The target was the TonB C-terminal domain-containing protein from Tenacibaculum piscium.

Target sequence: MKIIVSFAQVDEVPSFPSKQENADAFDDFNEKMTDHIDANLIYPSDATIHKLKGIVAVNFIIDINGDIKSIKASCENSAILEEESIRIITLLPKFIPGKHNGNKVNVFYSFQMDFH

Starting nanobody, numbered sequentially along the chain: QVQLQESGGGLVQAGGSLRLSCAASGRTDRIYLTGWFRQAPGKEREFVAAITRNGKRIKYVDSVKGRFTISRDNSKNTVYLEMNSLKPEDTAVYYCGAAPNISVGGVLFGGDAYWGQGTQVTVSS

Structure prediction before any mutation:
């Protein structure tokens, strides 16, 4: 069984490759994640609806190599919003992996995306 | 592993002011986003205001903009909600929430969030 530690509990959180040396790693990850989503978000629509709305629960694992695995996006009534959420996550760069007890570990990250 | 304690609620006449406090203890280095939510009787809990740990991102629900101010004092691990020009529709139990991760678009806290027990705010007409 591979060890998976939550982002909130891991000793050293994963990092974006762009993290500045002096930045607080916990805040930097969350701020850069917000920036990434904001820069890449496209509100889906179709010919009969200008803007789809919904809340998507998103989670994924950053593995010991810094690669993203096990992306899940769940939205009660919209597979389209799930797909857009997954697309945004697939555009993330390779991370510097997190560490727990001195060892690289898989890190679980989750958040909610509100298409409003 | 994070405990949140709200204080500052009470009974106030319309037009009055209250200041809510949310003091965090425990693993506070794992809080990124802190916010206030409220729940009136018979209604769903609704977002009120949120602030990031470094204070650079602040968000309010439209109905409180210009009347409520969220702020933080990191030396005390405390987030404040200054509520002015209070209206009867502001009557609710106010909950402090804290999350280790982001929320995009609206402000929603997932299963990783910590919650306080709530403090009652009652605004009489």
């Amino acid at each position: 069984m591979k060890i998976i530690v939550s982002f909130a509990q891991v000793d050293e959180v994963p990092s974006f490759p762009s993290k500045q040396e002096n930045a607080d790693a916990f805040d930097d990850f969350n701020e850069k994640m917000t920036d990434h989503i904001d820069a890449n978000l496209i509100y889906p629509s179709d010919a009969t609806i200008h803007k789809l709305k919904g809340i998507v629960a998103v989670n994924f694992i950053i593995d010991i190599n810094g690669d993203i695995k096990s992306i899940k996006a769940s939205c009660e009534n919209s597979a389209i919003l799930e797909e857009e959420s997954i697309r945004i996550i697939t555009l993330l760069p390779k991370f510097i992996p997190g560490k727990h007890n001195g060892n690289k570990v898989n890190v679980f990250y989750s958040f909610q995306m509100d298409f409003h | 592993q994070v405990q949140l304690q709200e204080s500052g609620g009470g009974l106030v006449q319309a037009g009055g002011s209250l200041r809510l406090s949310c003091a965090a203890s425990g693993r506070t280095d794992r809080i990124y986003l802190t916010g206030w939510f409220r729940q009136a009787p018979g209604k769903e809990r609704e977002f009120v205001a949120a602030i990031t740990r470094n204070g650079k991102r602040i968000k309010y629900v439209d109905s409180v903009k210009g009347r409520f101010t969220i702020s933080r004092d990191n030396s005390k691990n405390t987030v404040y909600l200054e509520m002015n020009s209070l209206k009867p529709e502001d009557t609710a139990v106010y909950y402090c929430g804290a999350a280790p991760n982001i929320s995009v678009g609206g402000v929603l806290f997932g299963g990783d969030a910590y919650w306080g027990q709530g403090t009652q705010v009652t605004v009489s007409s």

All structures and binding effects described here were computed rather than measured.

The first step combined R30W, P100Y and F109N in the nanobody. R30, in CDR1, had packed against target A8 and F26 and hydrogen-bonded to the backbone of V10 and D11. In CDR3, P100 had rested on target A8, its backbone bonded to N30, while F109 grazed Q112. The variant came out far behind the starting design in the prediction and was dropped. W30 reached only target Q9, Y100 kept only A8, and N109 met Q112. Losing the hydrogen bonds probably mattered, since tryptophan cannot match arginine's array of donors.

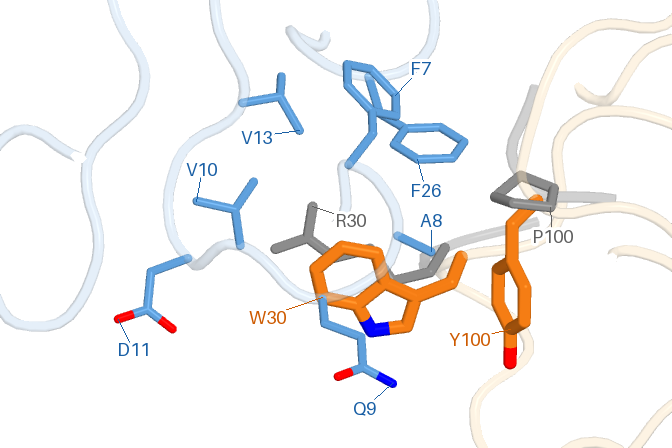
R30W and P100Y near target A8, Q9, V10, D11 and F26, with old side chains gray, new ones orange and target residues blue. In every panel, a dashed line is a polar contact in that particular model; some don't hold up in repeat predictions, and the text doesn't count them.

The second step introduced D29S, I102P and L108G. D29 had brushed target F26. In CDR3, I102 had lain against target N30, M33 and F111 with a backbone hydrogen bond to Y109, and L108 had covered I55, Q112 and D114. Together the substitutions were expected to reduce affinity and were not kept. P102 lost target M33 and the hydrogen bond, and G108 scarcely reached Q112. Proline has no backbone NH and glycine no side chain, so either could have been responsible.

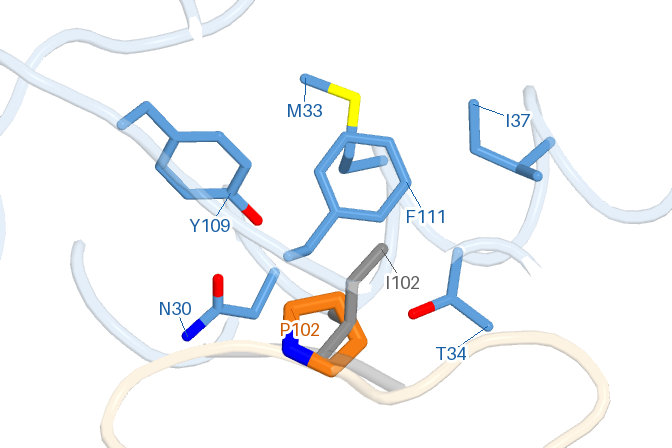
I102P among target N30, M33, Y109 and F111.

Next came D29S, R30K and Y32F, all in CDR1. Beside the marginal D29 and the hydrogen-bonding R30, Y32 had packed along target F26, D27, N30 and E31. This set was predicted to diminish binding and was discarded. K30 retained only target A8, and F32 lost D27. Lysine preserved the charge but not the bonds to the target backbone, suggesting a role for arginine's branched tip.

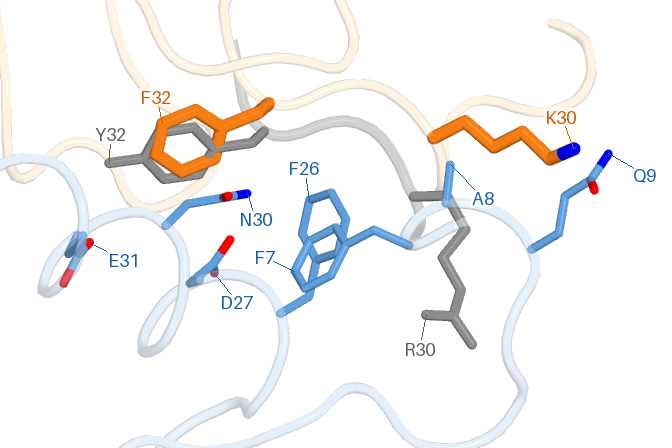
R30K and Y32F beside target A8, F26, D27, N30 and E31.

Step four tried I31G, Y32R and F109W. Y32 had substantial contact with the target helix, whereas I31 only skimmed target F26 and F109 only skimmed Q112. The variant fell far behind in the prediction and was set aside. No reliable pose emerged, so no new contacts could be interpreted.

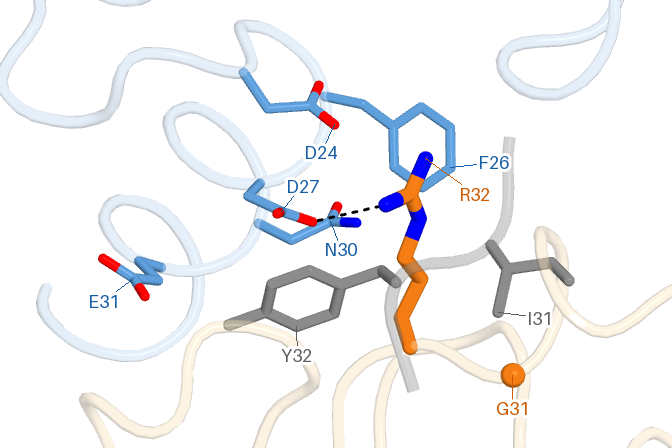
Y32R and I31G near target F26, D27, N30 and E31.

The fifth step placed R30D, R53T and G105N across the three CDRs. R30 had bonded to the target loop, R53 had formed salt bridges with target D24 and D27, and G105 had sat at the edge of D114 and H116. A large reduction in affinity was expected, and the starting design remained the running best. The pose was uncertain. Removing positive charge and adding an aspartate plausibly suited this acidic surface poorly.

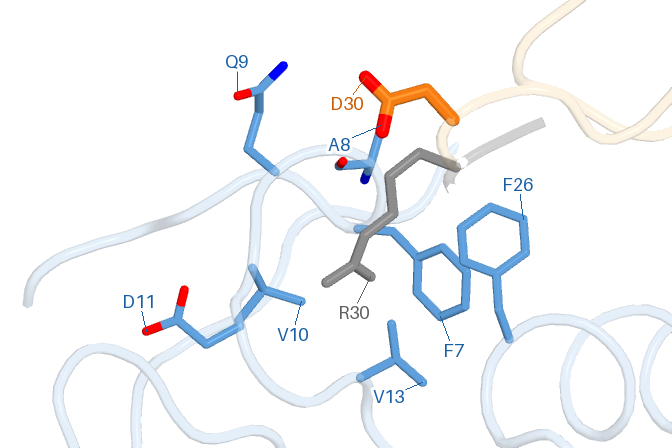
R30D beside target A8, V10, D11 and F26.

Step six combined Y32K, R53P and P100V, replacing the ring on the target helix, the partner of target D24 and D27, and the proline on target A8. Binding was predicted to diminish sharply, and none was retained. Again there was no dependable pose. Lost aromatic packing or altered loop shapes could have contributed.

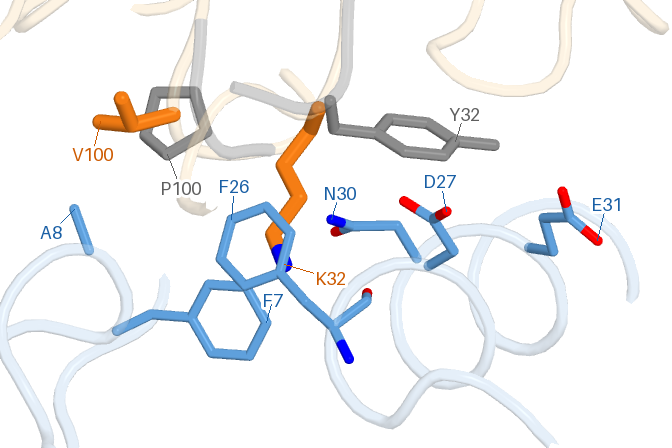
Y32K and P100V near target A8, F26, N30 and E31, with the variant overlaid on the earlier design's pose.

In step seven, R53L accompanied G105S and G106H. R53 had paired with the target aspartates, and both CDR3 glycines had lightly touched target D114 and H116. The combination came out behind in the prediction and was dropped. L53 hardly reached target D27, S105 hydrogen-bonded to D114, and H106 brushed I55 and D114. Nanobody I102 lost its bond to target Y109, and V104 lost its packing on I37, hinting that CDR3 had been disturbed.

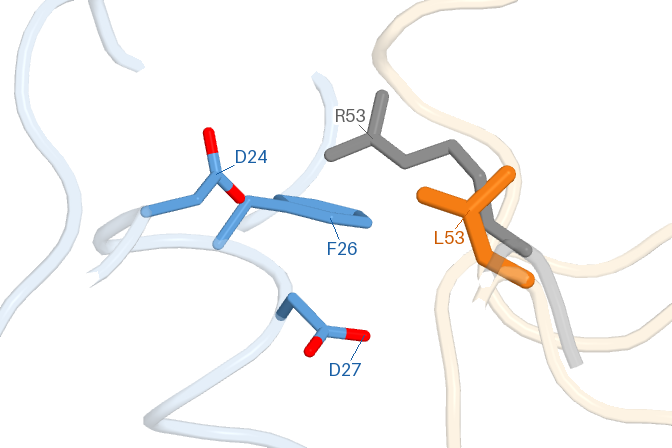
R53L near target D24, F26 and D27.

The eighth step made Y32R alone, at the position resting on target F26, D27, N30 and E31. It was expected to reduce affinity greatly and was not kept. No trustworthy pose was found. Despite the nearby acids, positive charge apparently could not replace tyrosine's flat packing surface, and this substitution could by itself account for the outcome of step four.

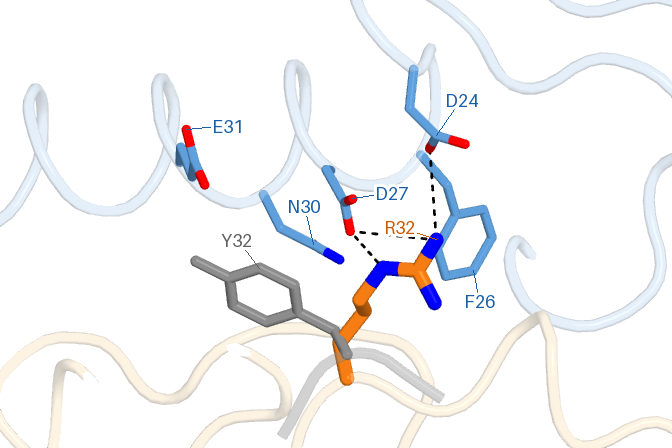
Y32R beside target F26, D27, N30 and E31.

Step nine, L108V, shortened the CDR3 side chain lying over target I55, Q112 and D114. The substitution was predicted to boost binding, and the variant became the running best. V108 kept the same partners, so the contacts did not explain the gain. A compact, less flexible side chain may have fitted these strands more easily.

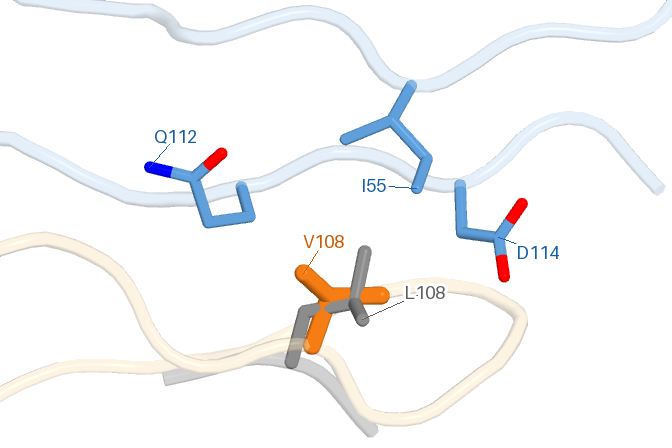
L108V against target I55, Q112 and D114.

V108F then put an aromatic ring where valine had met target I55, Q112 and D114. It came out behind in the prediction, so valine stayed. F108 packed only on target I55. Nanobody G106 gained a backbone bond to target D114, but I102 lost its bond to Y109. The ring was probably too bulky to lie as valine had.

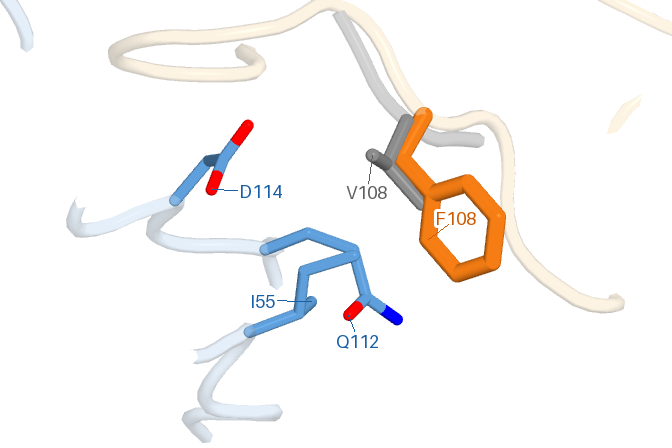
V108F beside target I55, Q112 and D114.

Step eleven, I102V, trimmed the residue that packed on target N30, M33 and F111 and bonded through its backbone to Y109. Expected affinity was essentially unchanged, and isoleucine was retained. V102 preserved all these contacts, suggesting that either branched side chain could serve between the target's helix and strand.

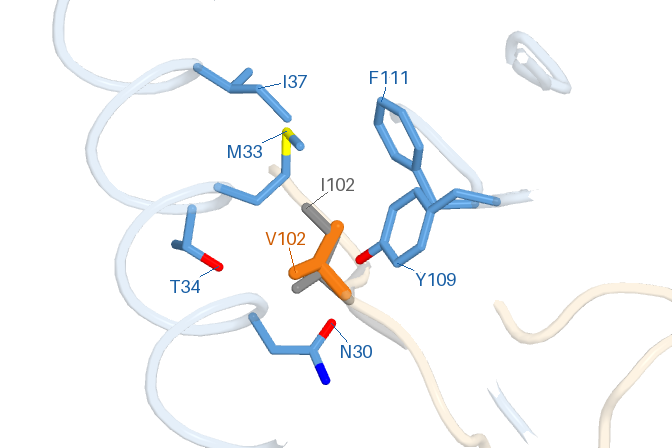
I102V among target N30, M33, Y109 and F111.

The twelfth step was G105W, at the glycine that had grazed target D114 and H116. It came out level in the prediction and was not adopted. W105 packed on target I37, L41, M113, D114 and F115 and hydrogen-bonded to D38. Why this broad contact brought no gain was unclear, although giving up glycine's backbone freedom may have offset it.

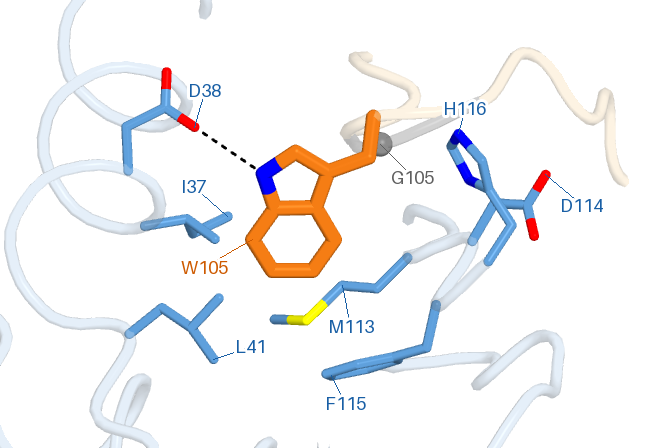
G105W among target I37, D38, L41, M113, D114 and F115.

Step thirteen introduced N101S in CDR3. In the running best, N101 had packed on target Y109 and S110 and hydrogen-bonded to the S110 backbone. Serine was expected to enhance affinity and was carried forward. S101 kept the hydrogen bond and the contact with target Y109, while nanobody R57 lost a salt bridge to target D38 and V104 lost its packing on F111. The contacts offered no clear explanation, but a shorter polar group may have made the same bond with less crowding.

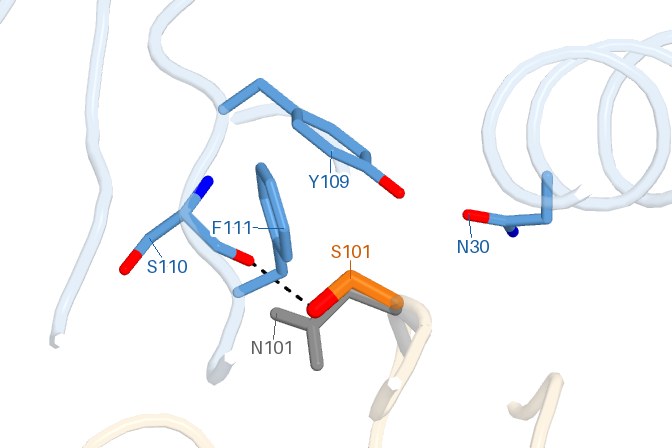
N101S beside target Y109, S110 and F111.

S103G followed, removing a CDR3 side chain that had only brushed target Q112. This was predicted to diminish binding greatly, so serine stayed. G103 still brushed Q112, and nanobody R57 and I102 even gained contacts with target D38 and T34, respectively. Contacts therefore did not account for the loss. Glycine may have loosened the backbone between I102 and V104, both of which bonded to the target strand.

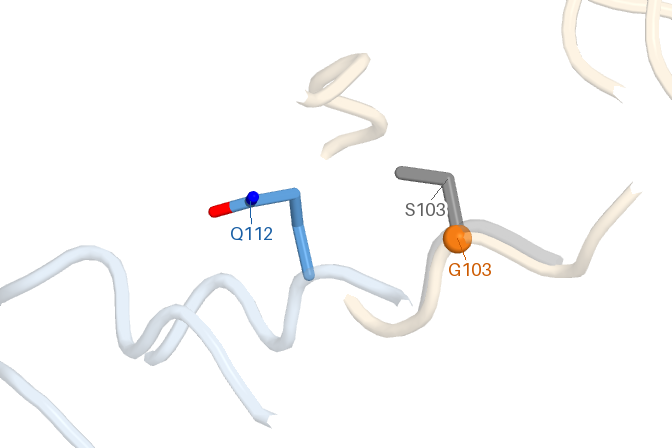
S103G near target Q112.

Step fifteen, I31S, made a CDR1 residue at the fringe of target F26 smaller and polar. Predicted binding was about the same, and the running best stood. S31 touched F26 just as lightly, suggesting that this side chain contributed little to the interface.

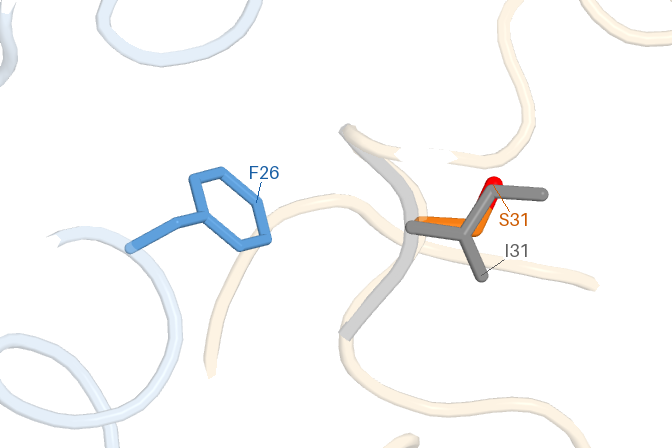
I31S near target F26.

Step sixteen combined R27K in CDR1 with R53L and N54S in CDR2. R27 had skimmed target A8 and Q9, R53 had formed salt bridges with D24 and D27, and N54 had hydrogen-bonded to E31. The variant came out ahead in the prediction and became the running best. K27 remained peripheral, S54 only grazed target D27 and E31, and L53 packed on F26 and D27. Nonpolar packing may have compensated for the lost salt bridges. However, R53L had not packed this way in step seven and was never tested alone, so the gain belonged to the set.

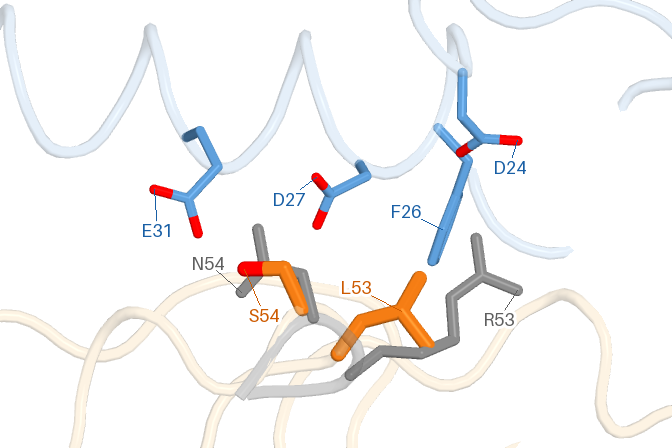
R53L and N54S near target D24, F26, D27 and E31.

Step seventeen tried Y32H, T52L and L53M. Y32 had packed on target F26, N30 and E31 and, in the running best, also hydrogen-bonded to E31. T52 had brushed target E31, and L53 had rested on F26 and D27. The set was expected to reduce affinity greatly and was discarded. H32 lost target E31, neither L52 nor M53 held a steady contact, and nanobody R57 lost its packing on target E31 and T34 and its salt bridge to E31. CDR2 appeared to have loosened from the helix, though no single substitution could be blamed.

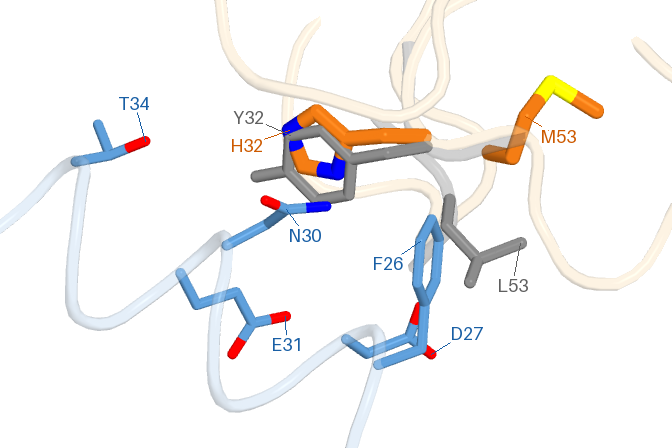
Y32H and L53M near target F26, D27, N30, E31 and T34.

The overall best design carried R27K, R53L, N54S, N101S and L108V. It came out far ahead of the starting nanobody in the prediction, with a confidently modelled interface.

Final sequence: QVQLQESGGGLVQAGGSLRLSCAASGKTDRIYLTGWFRQAPGKEREFVAAITLSGKRIKYVDSVKGRFTISRDNSKNTVYLEMNSLKPEDTAVYYCGAAPSISVGGVVFGGDAYWGQGTQVTVSS

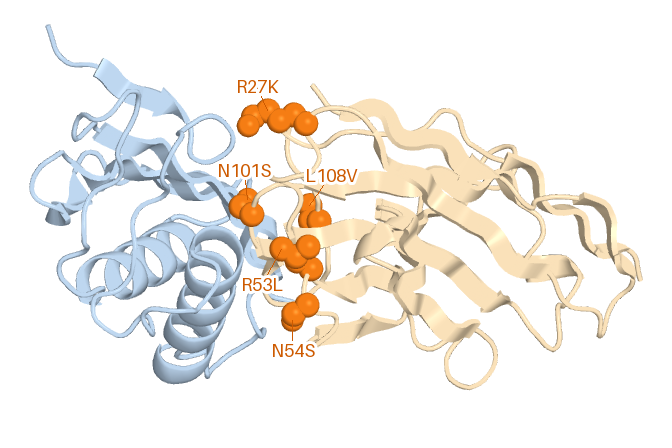
The final complex, with the target pale blue, the nanobody pale orange and side chains that differ from the start shown as orange spheres.

For this target, the predictions favored a binder spanning a loop, an acidic helix and a strand. At the loop, they favored arginine at nanobody position 30, bonded to the backbone of target V10 and D11, with P100 resting on target A8. On the helix, they favored tyrosine at 32 over target F26, N30 and E31, with R57 pairing with target E31 and D35. Leucine at 53 suited target F26 and D27 when accompanied by K27 and S54.

Along the strand, the favored CDR3 had serine at 101 bonded to target S110, isoleucine or valine at 102 against M33 and F111, and serine at 103. Nanobody V104 packed on target I37 and M113 and paired its backbone with Q112 and D114, G106 bonded to target H116, and a compact valine at 108 covered I55, Q112 and D114.

The predictions argued most directly against arginine at 32, glycine at 103 and phenylalanine at 108. Replacing R30 or P100, or putting proline at 102, was disfavored only in combinations. Extra bulk at 105 brought no predicted benefit, and the favored route was instead to keep the backbone hydrogen bonds and fit small side chains along the strand.